The starting design is a 64-residue minibinder, two helices joined by a loop, set against a bacterial glutathione peroxidase.

Target sequence: MTLRQKLIIFAYPLLHKFSQCVGNNSFLQSNIMAPESFYQLQATLNNEQVLDFSALKGKKVLIVNTASDCGYTPQYKGLQALHEKFKNSLTIIGFPSNEFGEQEKGSDAEIEHFCFVNYGVNFPLAKKSGVKKSTEQSKVYQWLTQEQKNGWNSKAPDWNFCKYLIDENGNLTHFFPSPVDPMDKELLEKL

Starting binder sequence: NRYEIFEEMMRAFHNAFEDFMEQENRENGIDFDDEEDDIDEELMRRFQQFLMRFFRDFAEFMRQ

Predicted complex (target, then binder):
Amino acid sequence: MTLRQKLIIFAYPLLHKFSQCVGNNSFLQSNIMAPESFYQLQATLNNEQVLDFSALKGKKVLIVNTASDCGYTPQYKGLQALHEKFKNSLTIIGFPSNEFGEQEKGSDAEIEHFCFVNYGVNFPLAKKSGVKKSTEQSKVYQWLTQEQKNGWNSKAPDWNFCKYLIDENGNLTHFFPSPVDPMDKELLEKL
Amino acid sequence: NRYEIFEEMMRAFHNAFEDFMEQENRENGIDFDDEEDDIDEELMRRFQQFLMRFFRDFAEFMRQ
């Protein structure tokens, strides 16, 4: 971990607490059955294994686009805490992306090492991929961001650490923007 | 709303922090991309002073 990253880790809780004093975060939500099955999706993990999403049936899924060198990167701590607290009812999947400010330049192996050593992350991480709306957008993020696939949502990530919540039946129910910390009441209450 | 305010604060923090790091590199030779250095006490004191100024300035900006 660089000196820059260590200072960001120190500052993040202060920045987050300050923002709590000036207002509330907002999020998007819906109760629509997805026209295309979430469980037909797959993701290649950073260890080269393929995660078949049919194995996720019966659990909530939280999908987060991530970066190692972002002001929001300290959110990994909260994501790991959720992973531990809700292990029997929630699957968290991180999707590293270099598309926002080039803040994820490392190889898949370097990203996995950083997350484990510095934040104790042991929830699944995908291989680095595209999350923005583009020809390079992954199939998972095409489903998350195309209304005709998920039933309601067209909102794509506009920065690192945007979060998508899928219910136990494979329906997209929430979008949480970057400033919503994983341990914020707004997100916790939905798990 | 607060999520817009937090996003504005994080962007402002990023810019101010870049300026802080550039000044520290210029004045004290600190390489913020070094992975093996611990934060020394004087750097931490200067960073805390930077944070206090940042929060003061941002709070003032929000009152406009």
């Amino acid at each position: 971990m660089t000196l820059r990253q260590k200072l960001i880790i120190f500052a993040y809780p202060l920045l987050h607490k300050f923002s709590q004093c000036v207002g509330n975060n907002s999020f998007l939500q819906s109760n629509i059955m997805a026209p295309e099955s979430f469980y037909q999706l797959q993701a290649t993990l950073n260890n080269e294994q393929v995660l078949d999403f049919s194995a996720l049936k019966g659990k909530k899924v939280l999908i987060v686009n991530t970066a190692s060198d972002c002001g929001y990167t300290p959110q990994y701590k909260g994501l790991q805490a959720l992973h531990e607290k809700f292990k029997n009812s929630l699957t968290i999947i991180g999707f590293p992306s270099n598309e926002f400010g080039e803040q994820e330049k490392g190889s898949d192996a370097e990203i996995e090492h950083f997350c484990f050593v510095n934040y104790g992350v042991n929830f699944p991480l995908a291989k680095k991929s595209g999350v923005k709306k583009s020809t390079e957008q992954s199939k998972v993020y095409q489903w998350l961001t195309q209304e005709q696939k998920n039933g309601w949502n067209s909102k794509a990530p506009d920065w690192n650490f945007c979060k998508y919540l899928i219910d136990e039946n494979g329906n997209l129910t929430h979008f949480f923007p970057s400033p919503v910390d994983p341990m914020d009441k707004e997100l916790l209450e939905k798990l | 709303n607060r999520y817009e305010i937090f996003e504005e604060m994080m962007r402002a923090f990023h810019n101010a922090f870049e300026d802080f790091m550039e000044q520290e590199n210029r004045e004290n030779g600190i390489d913020f991309d070094d992975e093996e250095d611990d934060i020394d006490e004087e750097l931490m004191r200067r960073f805390q002073q930077f944070l206090m100024r940042f929060f003061r300035d941002f709070a003032e900006f929000m009152r406009q």

Both binder helices lie along the target's N-terminal helix, covering a hydrophobic stripe that includes target Leu7, Phe10, Leu15 and Phe18. The first also reaches target Tyr72 and Pro179, while the binder's acidic loop sits beside target Arg4 and Lys6. All structures and effects described here come from computation, not experiment. Each variant is made from the working design, meaning the best one so far, and compared with it.

## Variant 1: positions 17 and 47

When introduced into this binder, tryptophan in place of Phe17 and isoleucine in place of Phe47 are predicted to impair binding. In the working design, Phe17 rests on target Arg4, Leu7 and Ile8, and Phe47 on target Leu7, Phe10 and Ala11. The variant cannot be placed reliably, so a poor fit of the larger ring or the branched side chain is only a guess. Neither is kept.

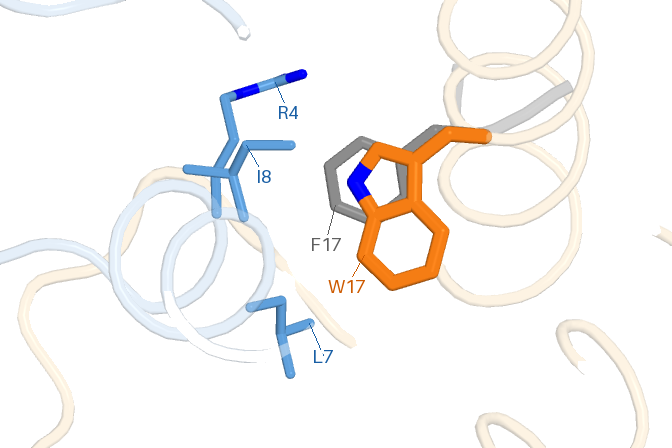
Tryptophan in place of Phe17 near target Arg4, Leu7 and Ile8, with the old side chain gray, the new one orange and target residues blue. The close-ups each come from a single predicted structure, whose polar contacts are dashed; a bond that most other predictions lack is treated as absent in the text.

## Variant 2: positions 21, 32 and 34

With proline in place of Met21, glutamine in place of Phe32 and threonine in place of Asp34, predicted binding is weaker. Met21 originally touches target Arg4, while Phe32 and Asp34 form backbone hydrogen bonds with the start of the target helix. No trustworthy arrangement emerges for the variant, which is dropped. Proline may disrupt the binder's first helix, though its effect is not isolated.

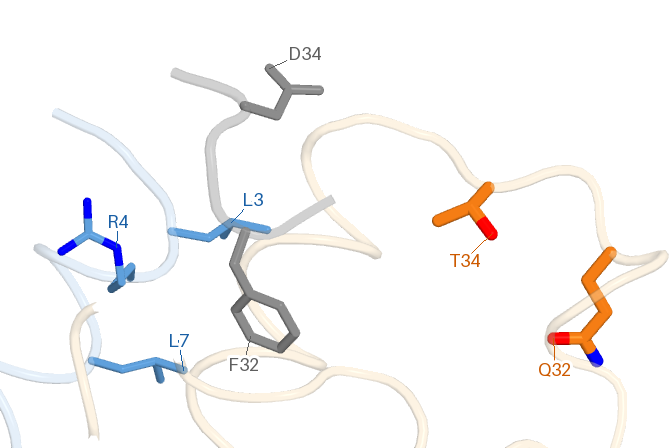
Glutamine in place of Phe32 and threonine in place of Asp34, overlaid on the earlier pose beside target Leu3, Arg4 and Leu7.

## Variant 3: positions 33, 37 and 39

Judged against the working design, tryptophan in place of Asp33, valine in place of Asp37 and aspartate in place of Ile39 confer essentially no change in modelled binding. Position 33 trades a salt bridge with target Arg4 for packing against it. Positions 37 and 39 let go of target Lys6 and only graze target Leu3. New contacts, from binder Leu43 to target Leu3 and binder Met44 to target Leu7, may compensate. The working design stays.

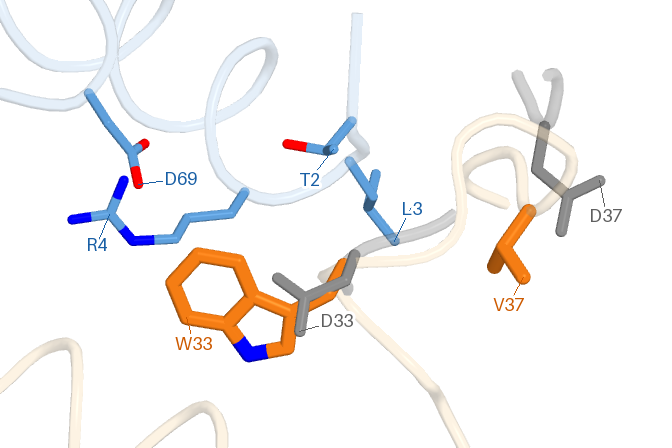
Tryptophan in place of Asp33 and valine in place of Asp37, with target Thr2, Leu3, Arg4 and Asp69.

## Variant 4: position 32

Proline in place of Phe32 is computed to be strongly affinity-enhancing. It preserves the backbone hydrogen bonds to target Leu3 and Arg4, and leans on that arginine where phenylalanine lay against target Leu3 and Leu7. Farther away, binder Arg2 gains a hydrogen bond to the backbone of target Cys21, and binder Tyr3 meets target Asp158. Proline restricts the backbone, so it plausibly holds the loop in a shape suited to capping the target helix. The mutation is carried forward.

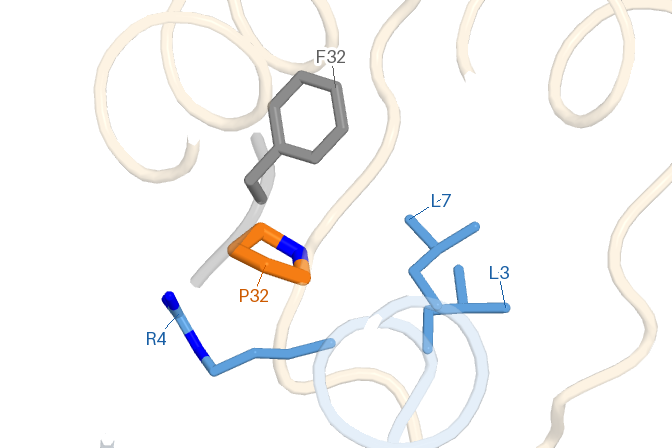
Proline in place of Phe32, with target Leu3, Arg4 and Leu7.

## Variant 5: positions 17 and 55

If the binder carries histidine in place of Phe17 and leucine in place of Phe55, the target is expected to find it a looser partner. His17 retains the old ring's contacts and adds a hydrogen bond to the backbone of target Arg4. Leu55 still reaches target Phe18 but loses target Leu14 and Leu15. Reduced hydrophobic coverage is a likely cost, and the pair is discarded.

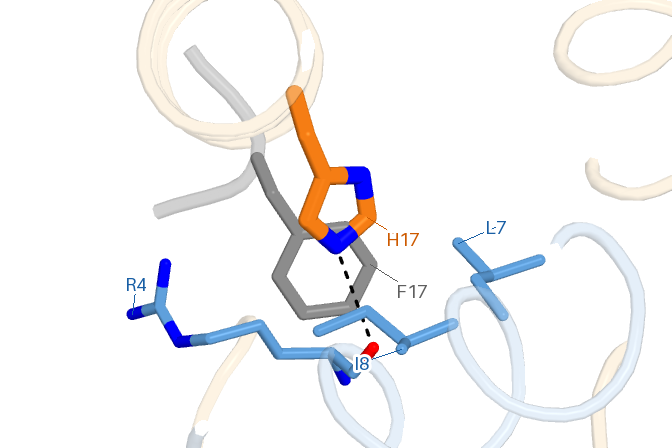
Histidine in place of Phe17, with target Arg4, Leu7 and Ile8.

## Variant 6: position 55

Leucine in place of Phe55, on its own, reads as a large loss in predicted affinity. Contact with target Leu14 and Leu15 again disappears, suggesting that this patch needs the breadth of an aromatic ring. The milder loss in the previous variant hints that His17 offsets some of the damage there. Phe55 stays.

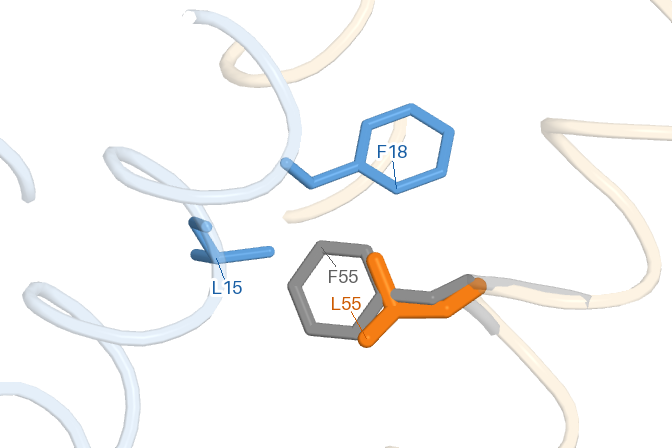
Leucine in place of Phe55 near target Leu15 and Phe18, with the old binder overlaid on the new pose.

## Variant 7: positions 2, 18 and 33

Introduced together, histidine in place of Arg2, lysine in place of Glu18 and proline in place of Asp33 severely impair modelled binding. In the working design, Arg2 hydrogen-bonds to the target backbone from Cys21 to Gly23, and Glu18 and Asp33 form salt bridges with target Arg4. The variant has no dependable pose and is set aside. Removing both acids and putting a positive charge near that arginine may explain the loss.

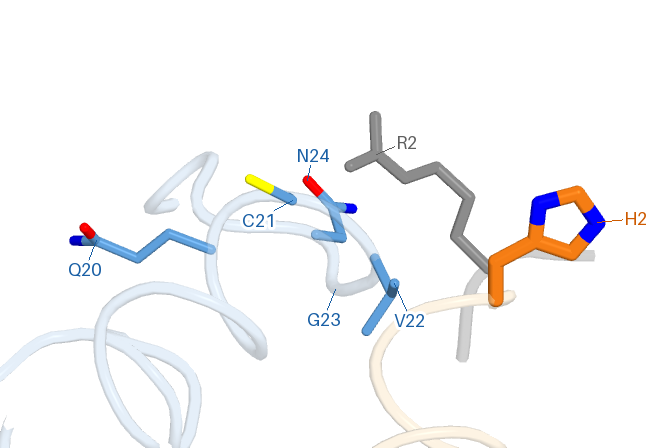
Histidine in place of Arg2, overlaid on the earlier pose beside target Gln20 through Asn24.

## Variant 8: position 5

With tyrosine in place of Ile5, computed binding is much weaker. Isoleucine only brushes target Val22, whereas tyrosine presses against target Phe18, Ser19 and Val22. Its neighbors rearrange, however: binder Arg2, Tyr3 and Phe6 lose contacts with target Cys21, Asp158 and Gly23, respectively. The bulky ring seems to gain its contacts by unseating this end of the helix, and Ile5 is retained.

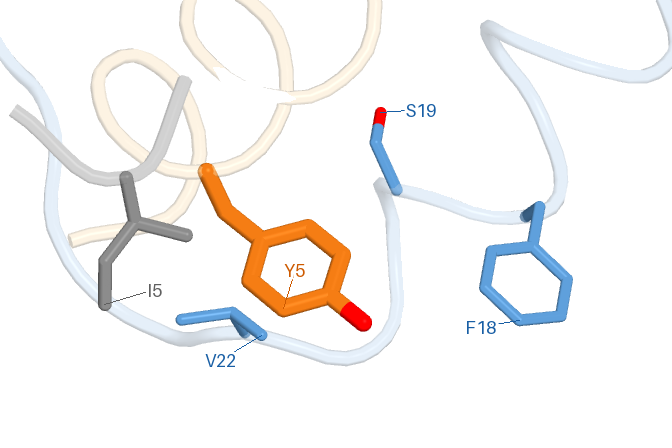
Tyrosine in place of Ile5 near target Phe18, Ser19 and Val22, with the old binder overlaid on the new pose.

## Variant 9: positions 4 and 39

Against the working design, asparagine in place of Glu4 and glutamate in place of Ile39 confer improved predicted binding. Position 4 makes no lasting contact before or after, and position 39 gives up its packing on target Lys6 and Leu7. Binder Phe13, Leu43 and Met44 gain contacts with target Gly71, Leu3 and Leu7, respectively. The Leu43 and Met44 contacts also arise in variant 3 without net benefit, so the explanation is incomplete. Both mutations are kept.

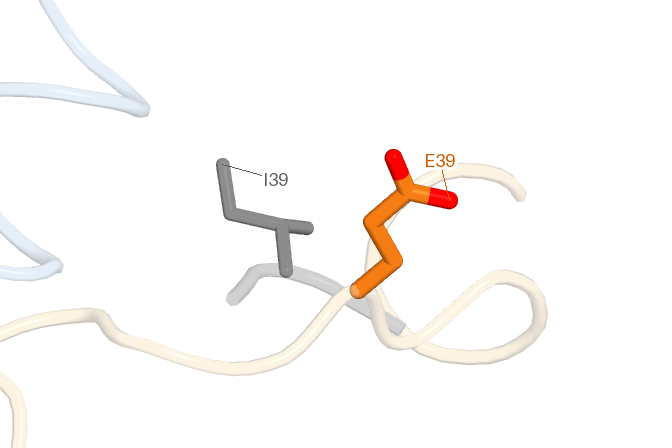
Glutamate in place of Ile39, with the old binder overlaid on the new pose and no target residue close enough to draw.

## Variant 10: positions 7, 9 and 18

Leucine in place of Glu7, leucine in place of Met9 and aspartate in place of Glu18 are together predicted to be affinity-enhancing. Binder Leu7 lies against target Trp159 as glutamate did, but a nonpolar side chain should better suit that ring and avoid repelling target Asp158. Binder Leu9 keeps target Phe18 and Ser19 and exchanges target Val22 for Leu15. Binder Asp18 maintains the salt bridge to target Arg4 and remains near the like-charged target Asp69, to which binder His14 gains a hydrogen bond. All three are carried forward, with no way to divide the credit.

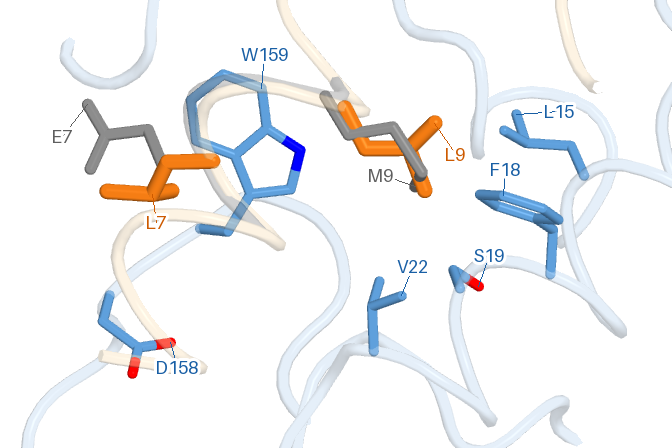
Leucines in place of Met9 and Glu7, with target Leu15, Phe18, Ser19, Val22, Asp158 and Trp159.

## Variant 11: positions 6, 37 and 39

Given glycine in place of Phe6, glutamate in place of Asp37 and methionine in place of Glu39, the binder is modelled as a looser partner. Phe6 nestles among target Ser19, Gly23, Tyr72, Trp159 and Pro179, whereas glycine offers only a backbone hydrogen bond to that tyrosine. Position 37 swaps its salt bridge with target Lys6 for contact with target Leu3, and Met39 settles on target Lys6 and Leu7. The missing ring may outweigh this added packing. None is kept.

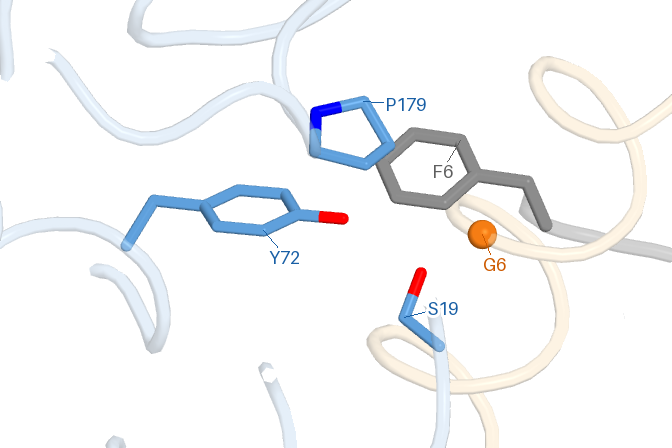
Glycine in place of Phe6 near target Ser19, Tyr72 and Pro179, with the old binder overlaid on the new pose.

## Variant 12: positions 3, 20 and 30

Asparagine in place of Tyr3, tyrosine in place of Phe20 and methionine in place of Ile30 probably make no real difference to predicted affinity. Position 3 loses its hydrogen bond to the backbone of target Asp158 and most of its packing there. Either ring at position 20 only skims target Leu7, while Met30 makes fuller contact with target Leu3 than isoleucine does. Gains and losses may cancel, and the working design is unchanged.

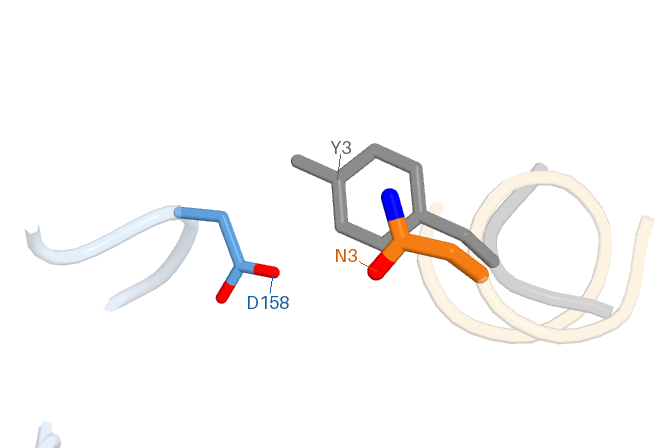
Asparagine in place of Tyr3, with target Asp158.

## Variant 13: position 6

When introduced alone, glycine in place of Phe6 impairs computed binding. The ring's broad packing shrinks to faint contact with target Tyr72 and Pro179, and binder Arg2 and Tyr3 lose hydrogen bonds to the target backbone, as in variant 11. Phe6 appears to anchor this end of the helix, which flexible glycine may also destabilize. Phenylalanine stays.

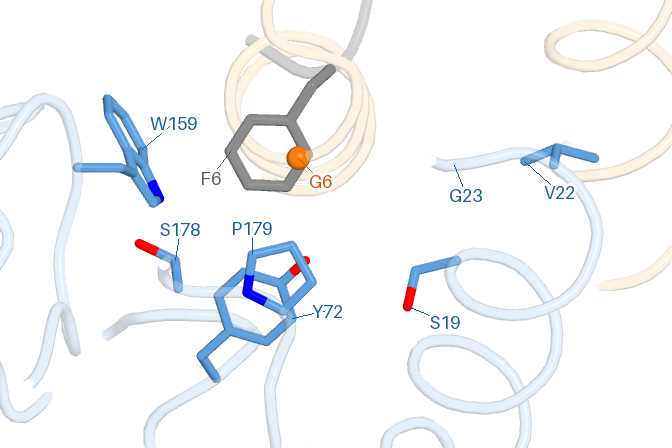
Glycine in place of Phe6, with target residues including Ser19, Gly23, Tyr72, Trp159 and Pro179.

## Variant 14: tyrosine at position 2

With tyrosine in place of Arg2, predicted binding is about the same. Tyrosine keeps the packing on target Val22 but lacks arginine's hydrogen bond to the backbone of target Cys21, suggesting that this bond adds little. The mutation is not adopted.

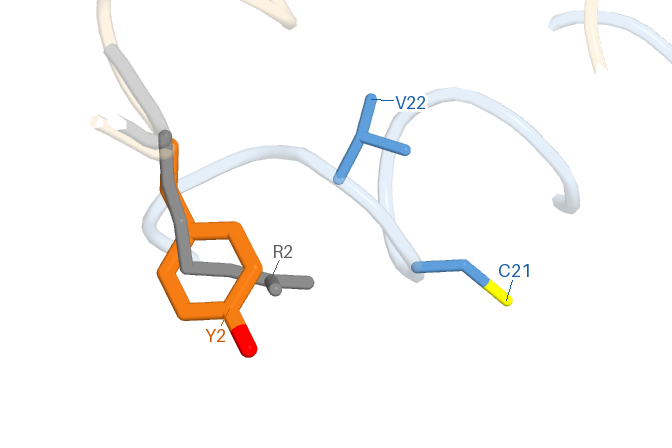
Tyrosine in place of Arg2, with target Cys21 and Val22.

## Variant 15: lysine at position 2

Judged against the working design, lysine in place of Arg2 confers no appreciable change in modelled binding. It preserves the charge, loses the bond to target Cys21 and scarcely reaches target Val22. Since tyrosine fares similarly, the position seems tolerant in both charge and shape. Arg2 remains.

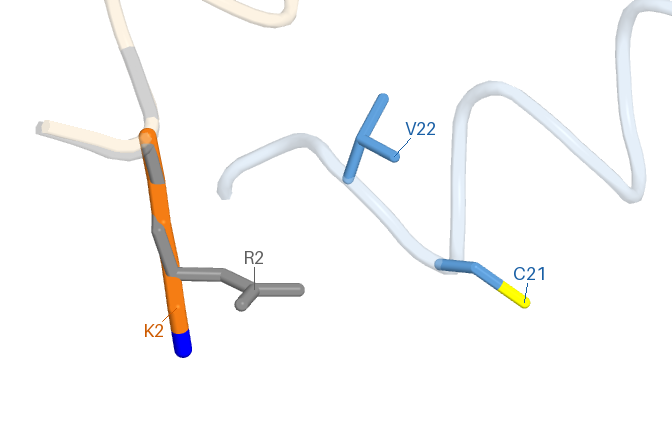
Lysine in place of Arg2, with target Cys21 and Val22.

## What the predictions favor

The best design overall is variant 10, which carries Asn4, Leu7, Leu9, Asp18, Pro32 and Glu39. Its interface is confidently modelled, and its predicted binding is far better than the starting design's.

Final binder sequence: NRYNIFLELMRAFHNAFDDFMEQENRENGIDPDDEEDDEDEELMRRFQQFLMRFFRDFAEFMRQ

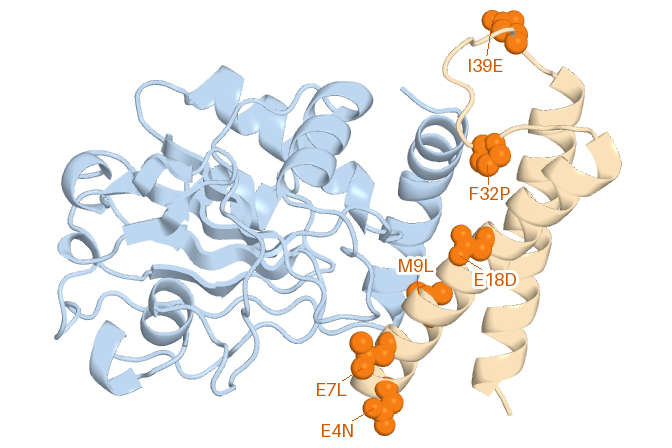
The whole final complex, with the target pale blue, the binder pale orange and side chains that differ from the start as orange spheres.

The predictions favor a hydrophobic face along the target's N-terminal helix, with aromatic rings at binder position 55, across target Leu14, Leu15 and Phe18, and at position 6, beside target Tyr72, Trp159 and Pro179. Binder Phe17 and Phe47 extend that face, though neither is tested alone. Proline is favored at loop position 32, where the backbone meets the start of the target helix. Leucines at binder positions 7 and 9 and aspartate at 18, facing target Arg4, are supported as a group, as is the pair Asn4 and Glu39.

The predictions argue against leucine at binder position 55, glycine at 6 and a bulky ring at 5. Less directly, they also discourage proline within the first helix and stripping away the negative charge around target Arg4.